# Fitting a helical minibinder to a bacterial DUF6457 protein

The site on this bacterial DUF6457 domain-containing protein posed a problem of shape and solvation. Its helices presented an uneven, largely nonpolar surface bordered by charged side chains, and a binder had to cover the hydrophobic parts while leaving polar groups access to water or a partner.

Target sequence: METWIDDLARALGEEPLSDDDVETLLAVARDVAHRVERRITPLSTFLLGSAVGRREAAGEGRAAALAEALATLRGLLPEPSTD

Starting minibinder, 72 residues: SPEDEALFQDILAAFRFLIRDAKEAGNEKLARFFERSMRYAIENQERIDLQRTFDALIWAAYMLKYWIARHQ

Predicted structure:
Amino acid sequence: METWIDDLARALGEEPLSDDDVETLLAVARDVAHRVERRITPLSTFLLGSAVGRREAAGEGRAAALAEALATLRGLLPEPSTD
Amino acid sequence: SPEDEALFQDILAAFRFLIRDAKEAGNEKLARFFERSMRYAIENQERIDLQRTFDALIWAAYMLKYWIARHQ
Repeated sequence: METWIDDLARALGEEPLSDDDVETLLAVARDVAHRVERRITPLSTFLLGSAVGRREAAGEGRAAALAEALATLRGLLPEPSTD
Repeated sequence: SPEDEALFQDILAAFRFLIRDAKEAGNEKLARFFERSMRYAIENQERIDLQRTFDALIWAAYMLKYWIARHQ
């Protein structure tokens, strides 16, 4: 599976995901799964990728764009269900 | 197990989402790549690590939209 992800990055002409990026995206996915629903976690990272790409195209650094988009996403997450 | 079956259905849904968006972006090679990957997962459901597969699809969703947004 790791080589599949590297193959995808190459096919898109993008750098492979760093270990830090992997951990960041999985941490966000766990937050979404816990506070919303697991099945929508790929949709949340999909929106995150769109936001980062859009900001980077406008001249923002990737790391700054990712940090800003993550903060926005996490600020919109509901509290974990207690039920 | 019921948990494994639910996770597998979530994997299939994520693949279908990726395929649709790759086609809408006009990237047929990428759509076929995702289609082959989904077929492999279906054929090997009991041999693959379902959680790692889902994690990879989380990464793929990010990368696809990042690429689309950068190349509009």

No experiment stood behind the structures or binding outcomes described here; all were computed predictions.

The binder's third helix supplied most of the starting interface. Its first helix lay against target Arg38, Pro42 and Phe46, and its second covered target Trp4 and Leu8. Each design made one or two swaps in the binder and was compared with the reference, meaning the best design up to that point.

## p.Lys65Gly

The swap p.Lys65Gly made predicted binding much stronger. In the binder's third helix, Lys65 had pressed against target Phe46, Gly49 and Ser50, which glycine only grazed. Binder Tyr66 gained a hydrogen bond to target Arg62, and binder Ile68 reached target Phe46. Glycine usually destabilizes a helix, but here removing the side chain probably let the two proteins sit more closely. This design became the reference.

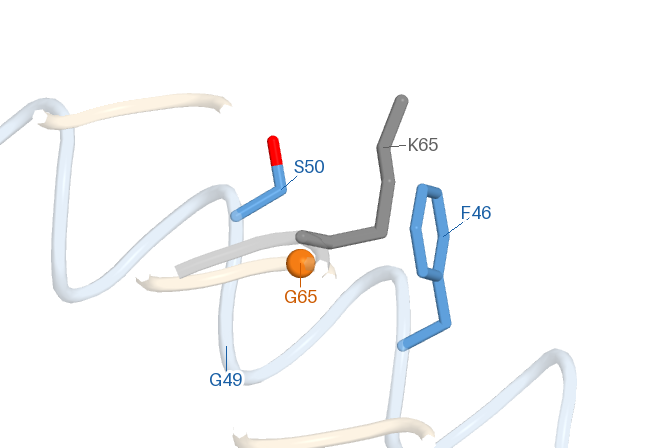
The p.Lys65Gly swap, with the old side chain gray, the new residue orange, and target Phe46, Gly49 and Ser50 blue. These views use one predicted model apiece and draw its polar contacts as dashes; only those that persist from model to model count as bonds in the text.

## p.Phe34Met + p.Phe54Lys

The binder with p.Phe34Met + p.Phe54Lys was a weaker predicted hit than the reference. In the second helix, Met34 preserved the contacts with target Trp4 and Leu8. In the third, Phe54 had rested on target Arg38 and Pro42, whereas lysine gave up that packing and brought a positive charge near the arginine. Repulsion was a plausible cause, although the methionine could have contributed. Neither swap was kept.

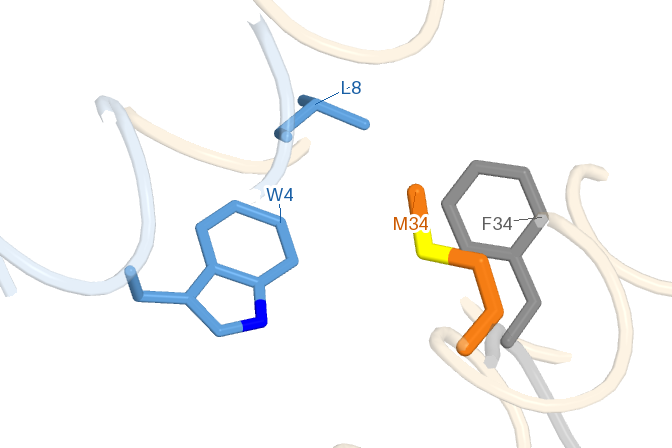
The p.Phe34Met swap beside target Trp4 and Leu8.

## p.Phe54Leu + p.Tyr62Phe

For p.Phe54Leu + p.Tyr62Phe, the predicted verdict was neutral. Binder Leu54 still met target Arg38 but no longer reached Pro42. Farther along the third helix, Phe62 retained the tyrosine's contacts with target Leu17, Leu25, Thr45, Leu48 and Gly49, and added target Val52 and Leu66. The swaps might have offset each other or each mattered little, and the reference stayed unchanged.

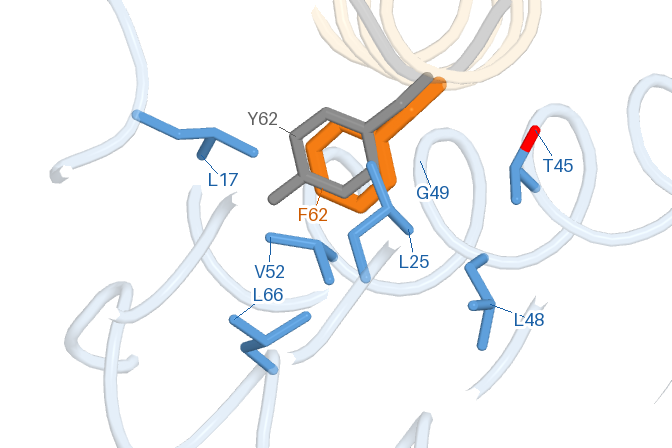
The p.Tyr62Phe swap among target Leu17, Leu25, Thr45, Leu48, Gly49, Val52 and Leu66.

## p.Ile58Asp + p.Ala60Ile

The thing to know about p.Ile58Asp + p.Ala60Ile was that it weakened the modelled interaction. Binder Ile58 had lain against target Ala29 and Thr45. Aspartate gained a hydrogen bond to target Thr41, perhaps too little to repay partial burial of a charge. Binder Ile60 reached target Leu8 as well as Trp4, but binder Phe34 lost its packing on that tryptophan and binder Ser37 its hydrogen bond, suggesting crowding. Both third-helix swaps were dropped.

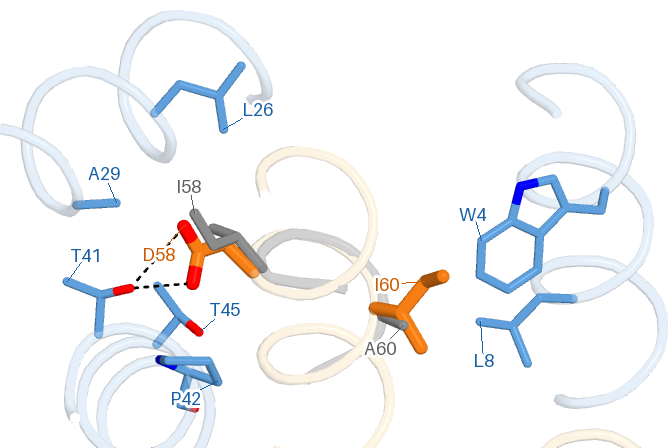
The p.Ile58Asp + p.Ala60Ile swaps with target Trp4, Leu8, Leu26, Ala29, Thr41, Pro42 and Thr45.

## p.Gly65Leu

Introducing p.Gly65Leu made predicted binding far weaker. Binder Gly65 had just skimmed target Phe46, Gly49 and Ser50. With leucine, the complex could not be modelled reliably, so no new contacts could be read. Together with the lysine result, this suggested that the position had too little room for a bulky side chain, charged or not. Glycine stayed.

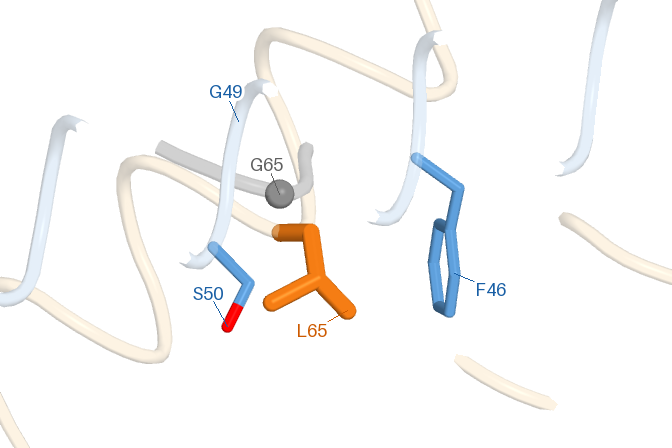
The p.Gly65Leu swap with target Phe46, Gly49 and Ser50.

## p.Leu7Lys + p.Asp21Glu

The binder carrying p.Leu7Lys + p.Asp21Glu was predicted to be comparable to the reference. Both first-helix positions kept their partners, Lys7 lying against target Arg38 and Glu21 against target Phe46. Lysine's methylene chain may have stood in for leucine while its charge remained in water, and glutamate merely lengthened an existing acid. Neither was carried forward.

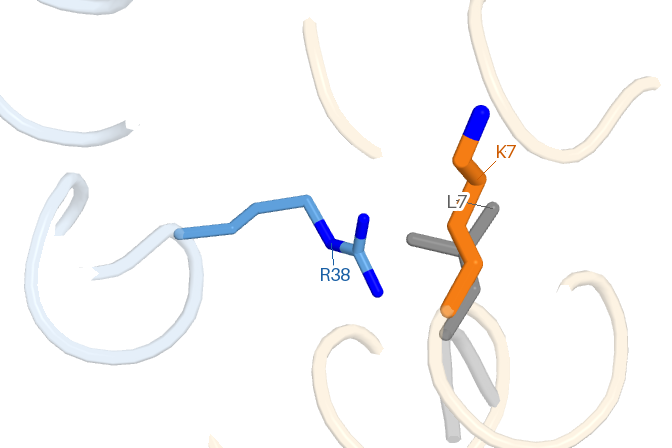
The p.Leu7Lys swap next to target Arg38.

## p.Asp21Lys + p.Leu64Ile

The computed verdict on p.Asp21Lys + p.Leu64Ile was a gain. Both binder positions touched target Phe46 before and after, and Ile64, in the third helix, also reached target Leu12. Binder Leu30 joined it there, while binder Tyr66 formed a backbone-to-backbone hydrogen bond with target Gly49. Lysine generally suits an aromatic face better than aspartate does, so either swap could have helped. Both entered the reference.

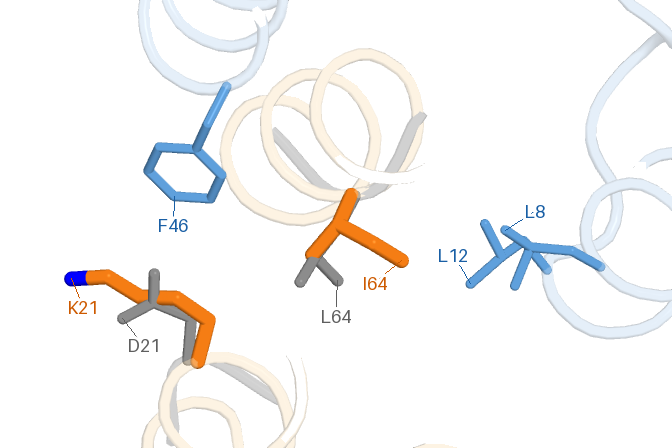
The p.Asp21Lys + p.Leu64Ile swaps with target Leu8, Leu12 and Phe46.

## p.Phe54Tyr + p.Arg70Pro

The main point about p.Phe54Tyr + p.Arg70Pro was that it greatly weakened the predicted interaction. Binder Tyr54 kept the ring's packing and added a hydrogen bond to the backbone of target Arg38. Near the end of the third helix, Arg70 had touched target Gly53 and formed a salt bridge with target Glu56; proline did neither. Lacking an amide hydrogen, proline also tends to disrupt helices, making it the likelier, though unproven, cause. The pair was discarded.

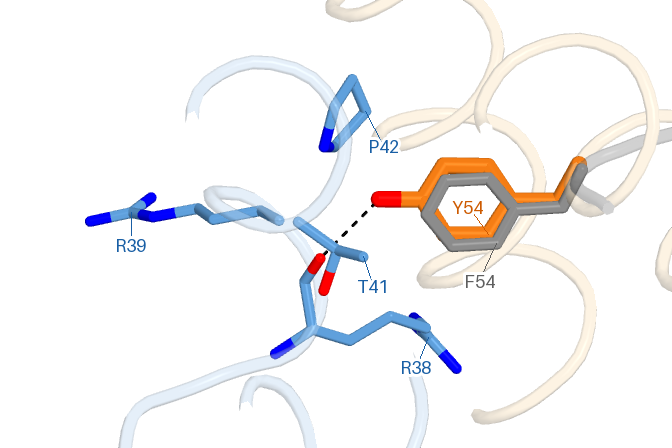
The p.Phe54Tyr swap near target Arg38, Arg39, Thr41 and Pro42.

## p.Phe34Leu + p.Arg52Lys

Together, p.Phe34Leu + p.Arg52Lys made no appreciable difference to predicted binding. The smaller binder Leu34 held target Trp4 but lost Leu8, and binder Ile64 shifted onto that leucine, away from target Leu12 and Phe46. Binder position 52 only brushed target Met1 with either basic residue. The nonpolar patch appeared able to repack at little cost. The reference was retained.

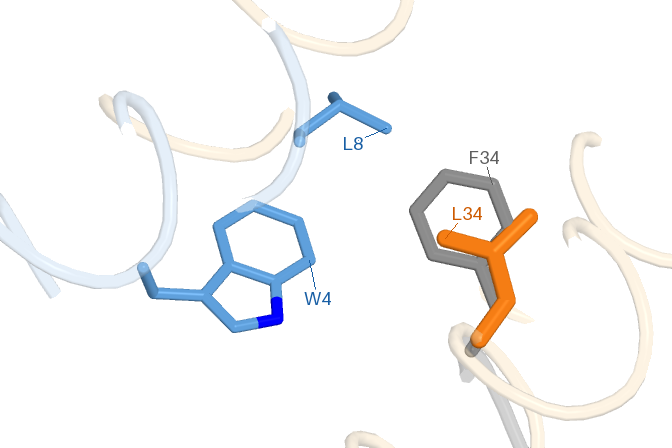
The p.Phe34Leu swap beside target Trp4 and Leu8.

## p.Ala6Leu + p.Phe17Asp

With p.Ala6Leu + p.Phe17Asp, the binder was a predicted hit on a par with the reference. Position 6 of its first helix remained at the fringe of target Arg38. Binder Phe17 had covered target Leu43 and Phe46, while aspartate found no lasting partner. The contacts did not explain why this loss was tolerated. Neither swap was adopted.

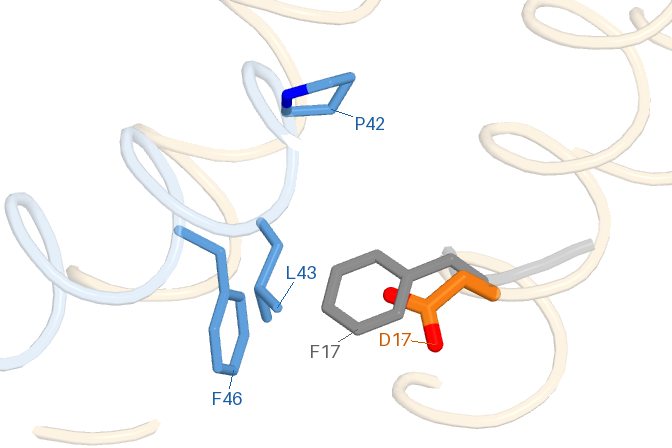
The p.Phe17Asp swap with target Pro42, Leu43 and Phe46.

## p.Phe34Leu + p.Ala61Glu

For p.Phe34Leu + p.Ala61Glu, the predicted verdict was a large loss. Binder Leu34 again let go of target Leu8. In the third helix, Ala61 had fitted against target Pro42 and Phe46, and glutamate brought bulk and charge to the same spot, also touching target Thr45. Since Leu34 had been tolerated in another pairing, an unpartnered carboxylate on this largely nonpolar surface was the more probable problem. Both swaps were rejected.

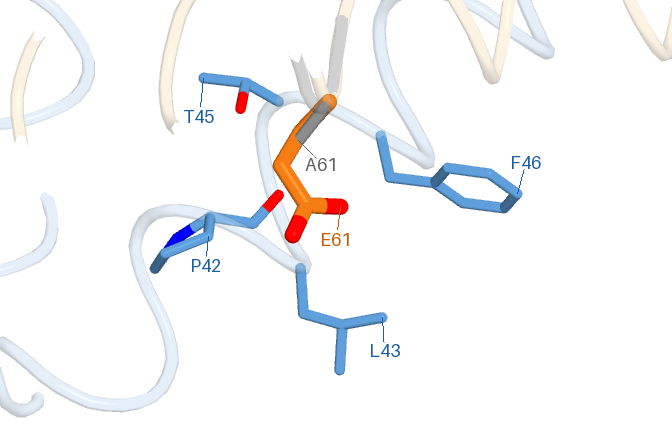
The p.Ala61Glu swap among target Pro42, Leu43, Thr45 and Phe46.

## p.Ser37Gly + p.Gly65Ala

What mattered about p.Ser37Gly + p.Gly65Ala was that it weakened the computed interaction. In the binder's second helix, Ser37 had packed against target Trp4 and hydrogen-bonded to it, and glycine lost both contacts. Binder Ala65 pressed on target Phe46, Gly49 and Ser50, while the backbone hydrogen bond between binder Tyr66 and target Gly49 disappeared. Even a methyl group may have held the helices apart, but the two effects could not be separated. The reference stood.

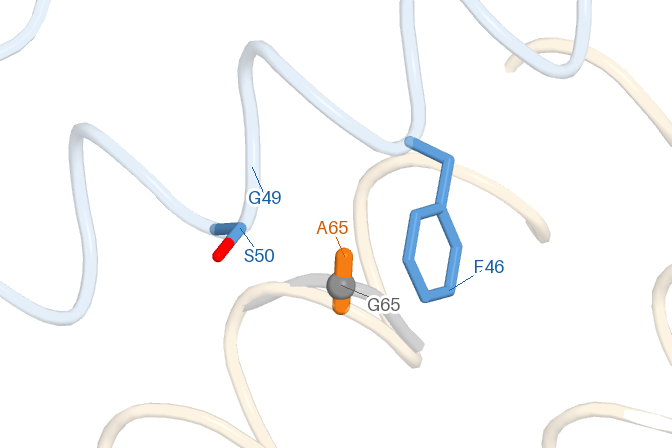
The p.Gly65Ala swap with target Phe46, Gly49 and Ser50.

## p.Ile64Leu + p.Gly65Leu

Combining p.Ile64Leu + p.Gly65Leu made predicted binding much weaker. Binder Ile64 had bridged target Leu12 and Phe46, with binder Gly65 lightly touching the target beside it. The new design gave no trustworthy bound arrangement. Leu65 alone had done the same, so it probably sufficed here, and restoring Leu64 offered no rescue. Neither swap was kept.

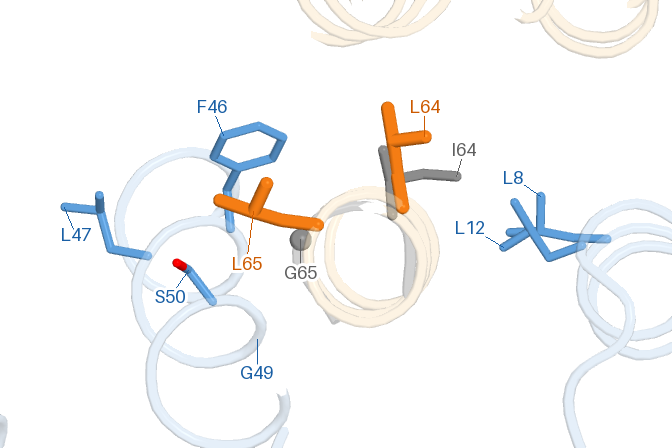
The p.Ile64Leu + p.Gly65Leu swaps with target Leu8, Leu12, Phe46, Leu47, Gly49 and Ser50.

## p.Ser37Gly + p.Trp67Tyr

The binder with p.Ser37Gly + p.Trp67Tyr was a weaker modelled hit than the reference. Its Gly37 again lost hold of target Trp4. In the third helix, Trp67 had touched target Leu12 and Glu14 and hydrogen-bonded to the Leu12 backbone; tyrosine kept only the packing on the leucine. Each swap thus removed a hydrogen bond, and either could have caused the decline. Both were set aside.

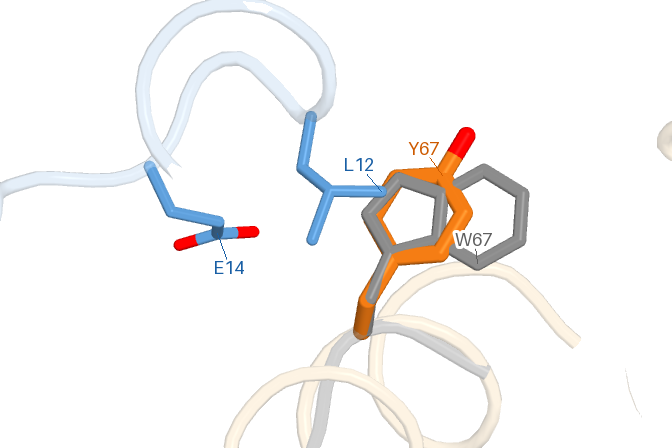
The p.Trp67Tyr swap beside target Leu12 and Glu14.

## p.Asp10Leu + p.Ala69Ser

The computed verdict on p.Asp10Leu + p.Ala69Ser was neutral. In the binder's first helix, Leu10 replaced the aspartate's salt bridge to target Arg38 with packing and still touched target Arg39. In the third, Ser69 kept alanine's contacts with target Ser50 and Gly53 and hydrogen-bonded to the Ser50 backbone. That bond, and another from binder Gln51 to target Arg38, may have compensated for the lost ion pair. The reference did not change.

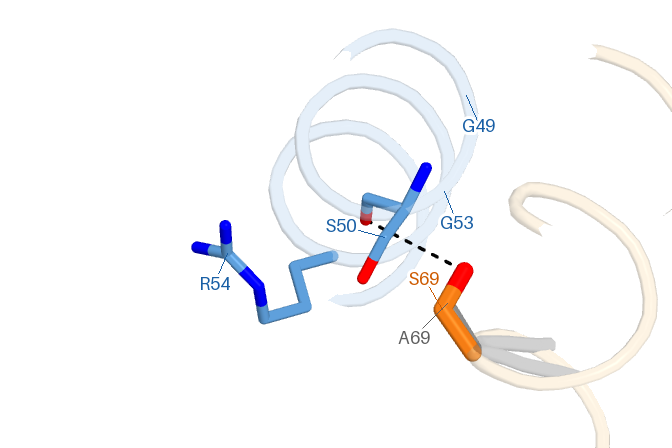
The p.Ala69Ser swap near target Gly49, Ser50, Gly53 and Arg54.

## p.Tyr62Phe

The thing to know about p.Tyr62Phe alone was that it weakened the predicted interaction. Without its hydroxyl, the binder ring again added target Val52 and Leu66 to its partners. However, binder Trp59 lost target Leu25 and Leu26 while gaining Leu8, and binder Met63 traded target Ile5 for Glu14. Disturbed neighbours may have outweighed the ring's extra packing. The earlier neutral result, with Leu54 and a different reference, suggested that the cost depended on context. Tyrosine stayed.

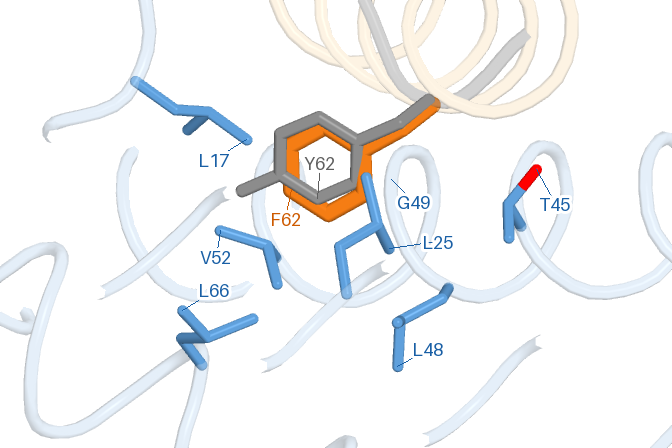
The p.Tyr62Phe swap with target Leu17, Leu25, Thr45, Leu48, Gly49, Val52 and Leu66.

## p.Leu30Val + p.Ala56Gln

The pair p.Leu30Val + p.Ala56Gln made predicted binding stronger. Binder Val30 kept the leucine's contact with target Leu12 and added Ala11, while binder Gln56 lay on target Trp4 as alanine had. Binder Lys29 and Phe33 reached target Ala11 and Asp7, respectively, and binder Arg52 formed a salt bridge with target Glu2. The second helix seemed to have settled closer, though neither swap could be credited alone. This design became the reference.

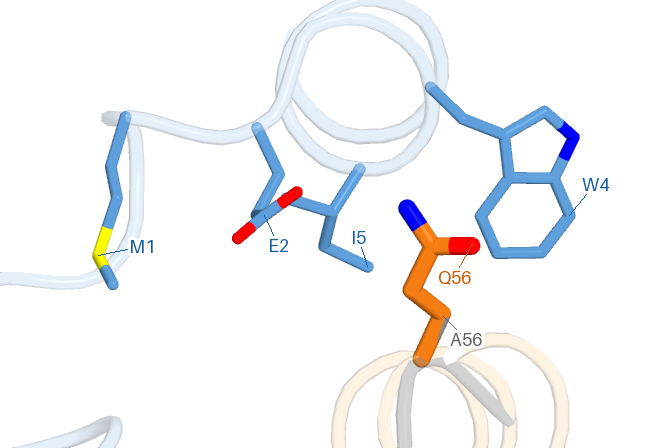
The p.Ala56Gln swap beside target Met1, Glu2, Trp4 and Ile5.

## p.Gly65Tyr

The binder with p.Gly65Tyr was a far weaker predicted hit than the reference. Tyrosine leaned on target Phe46 and Ser50, which glycine had scarcely met, and binder Arg70 gained a salt bridge to target Glu14. Yet binder Ile64 lost target Leu12, binder Ile68 lost target Phe46, and binder Arg52 parted from target Glu2. The ring probably acted as a wedge, consistent with the other side chains tried here. Glycine was retained.

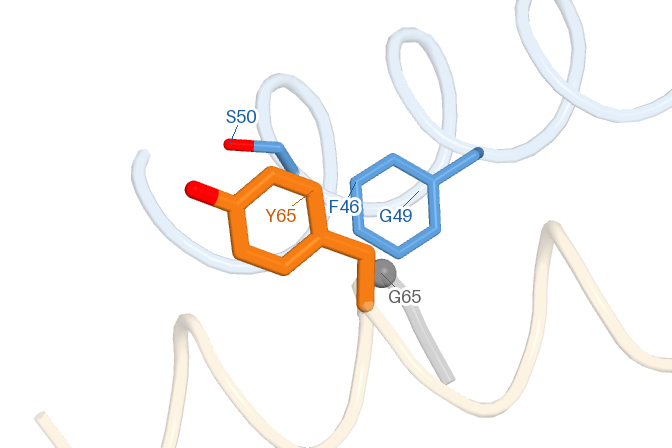
The p.Gly65Tyr swap with target Phe46, Gly49 and Ser50.

## p.Asp21Lys + p.Leu30Val + p.Ala56Gln + p.Leu64Ile + p.Lys65Gly

The best design of the series carried these five swaps. It ranked far above the start in predicted binding, and its interface was modelled with confidence.

Final sequence: SPEDEALFQDILAAFRFLIRKAKEAGNEKVARFFERSMRYAIENQERIDLQRTFDQLIWAAYMIGYWIARHQ

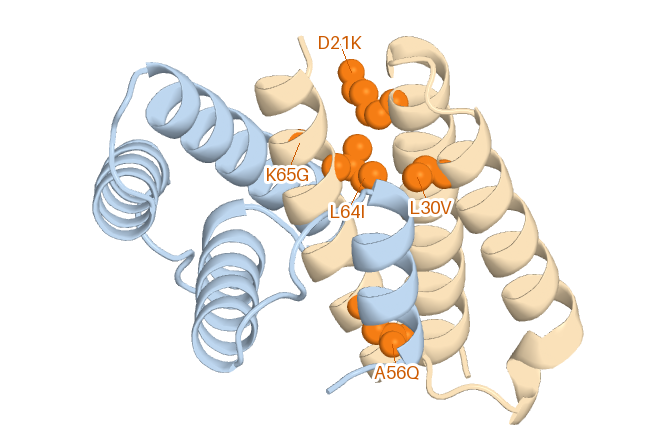
The whole final complex, with the target pale blue, the binder pale orange, and side chains that differ from the start as orange spheres.

## What this target wanted from a binder

The predictions favored a closely seated third helix. The clearest preference was for glycine at binder position 65, opposite target Phe46, Gly49 and Ser50, and a small, uncharged residue also appeared to suit binder position 61. Around these, binder Ile58, Trp59, Tyr62, Met63 and Ile64 supplied broad hydrophobic packing, although Trp59 and Met63 were never varied.

The favored designs also covered target Trp4, Leu8 and Leu12 with nonpolar side chains at binder positions 30, 33 and 34. They kept hydrogen bonds from binder Ser37, Tyr66 and Trp67, and a salt bridge from binder Arg70 to target Glu56. Binder Lys21 with Ile64, and Val30 with Gln56, were supported only as pairs, while binder positions 6, 7, 10 and 17 tolerated the changes tried.

Above all, the predictions argued against bulk at binder position 65, and they disfavored removing the Tyr62 hydroxyl on its own. Less certainly, because the evidence came from paired swaps, they favored keeping acids away from binder positions 58 and 61, positive charge away from 54, and proline away from 70.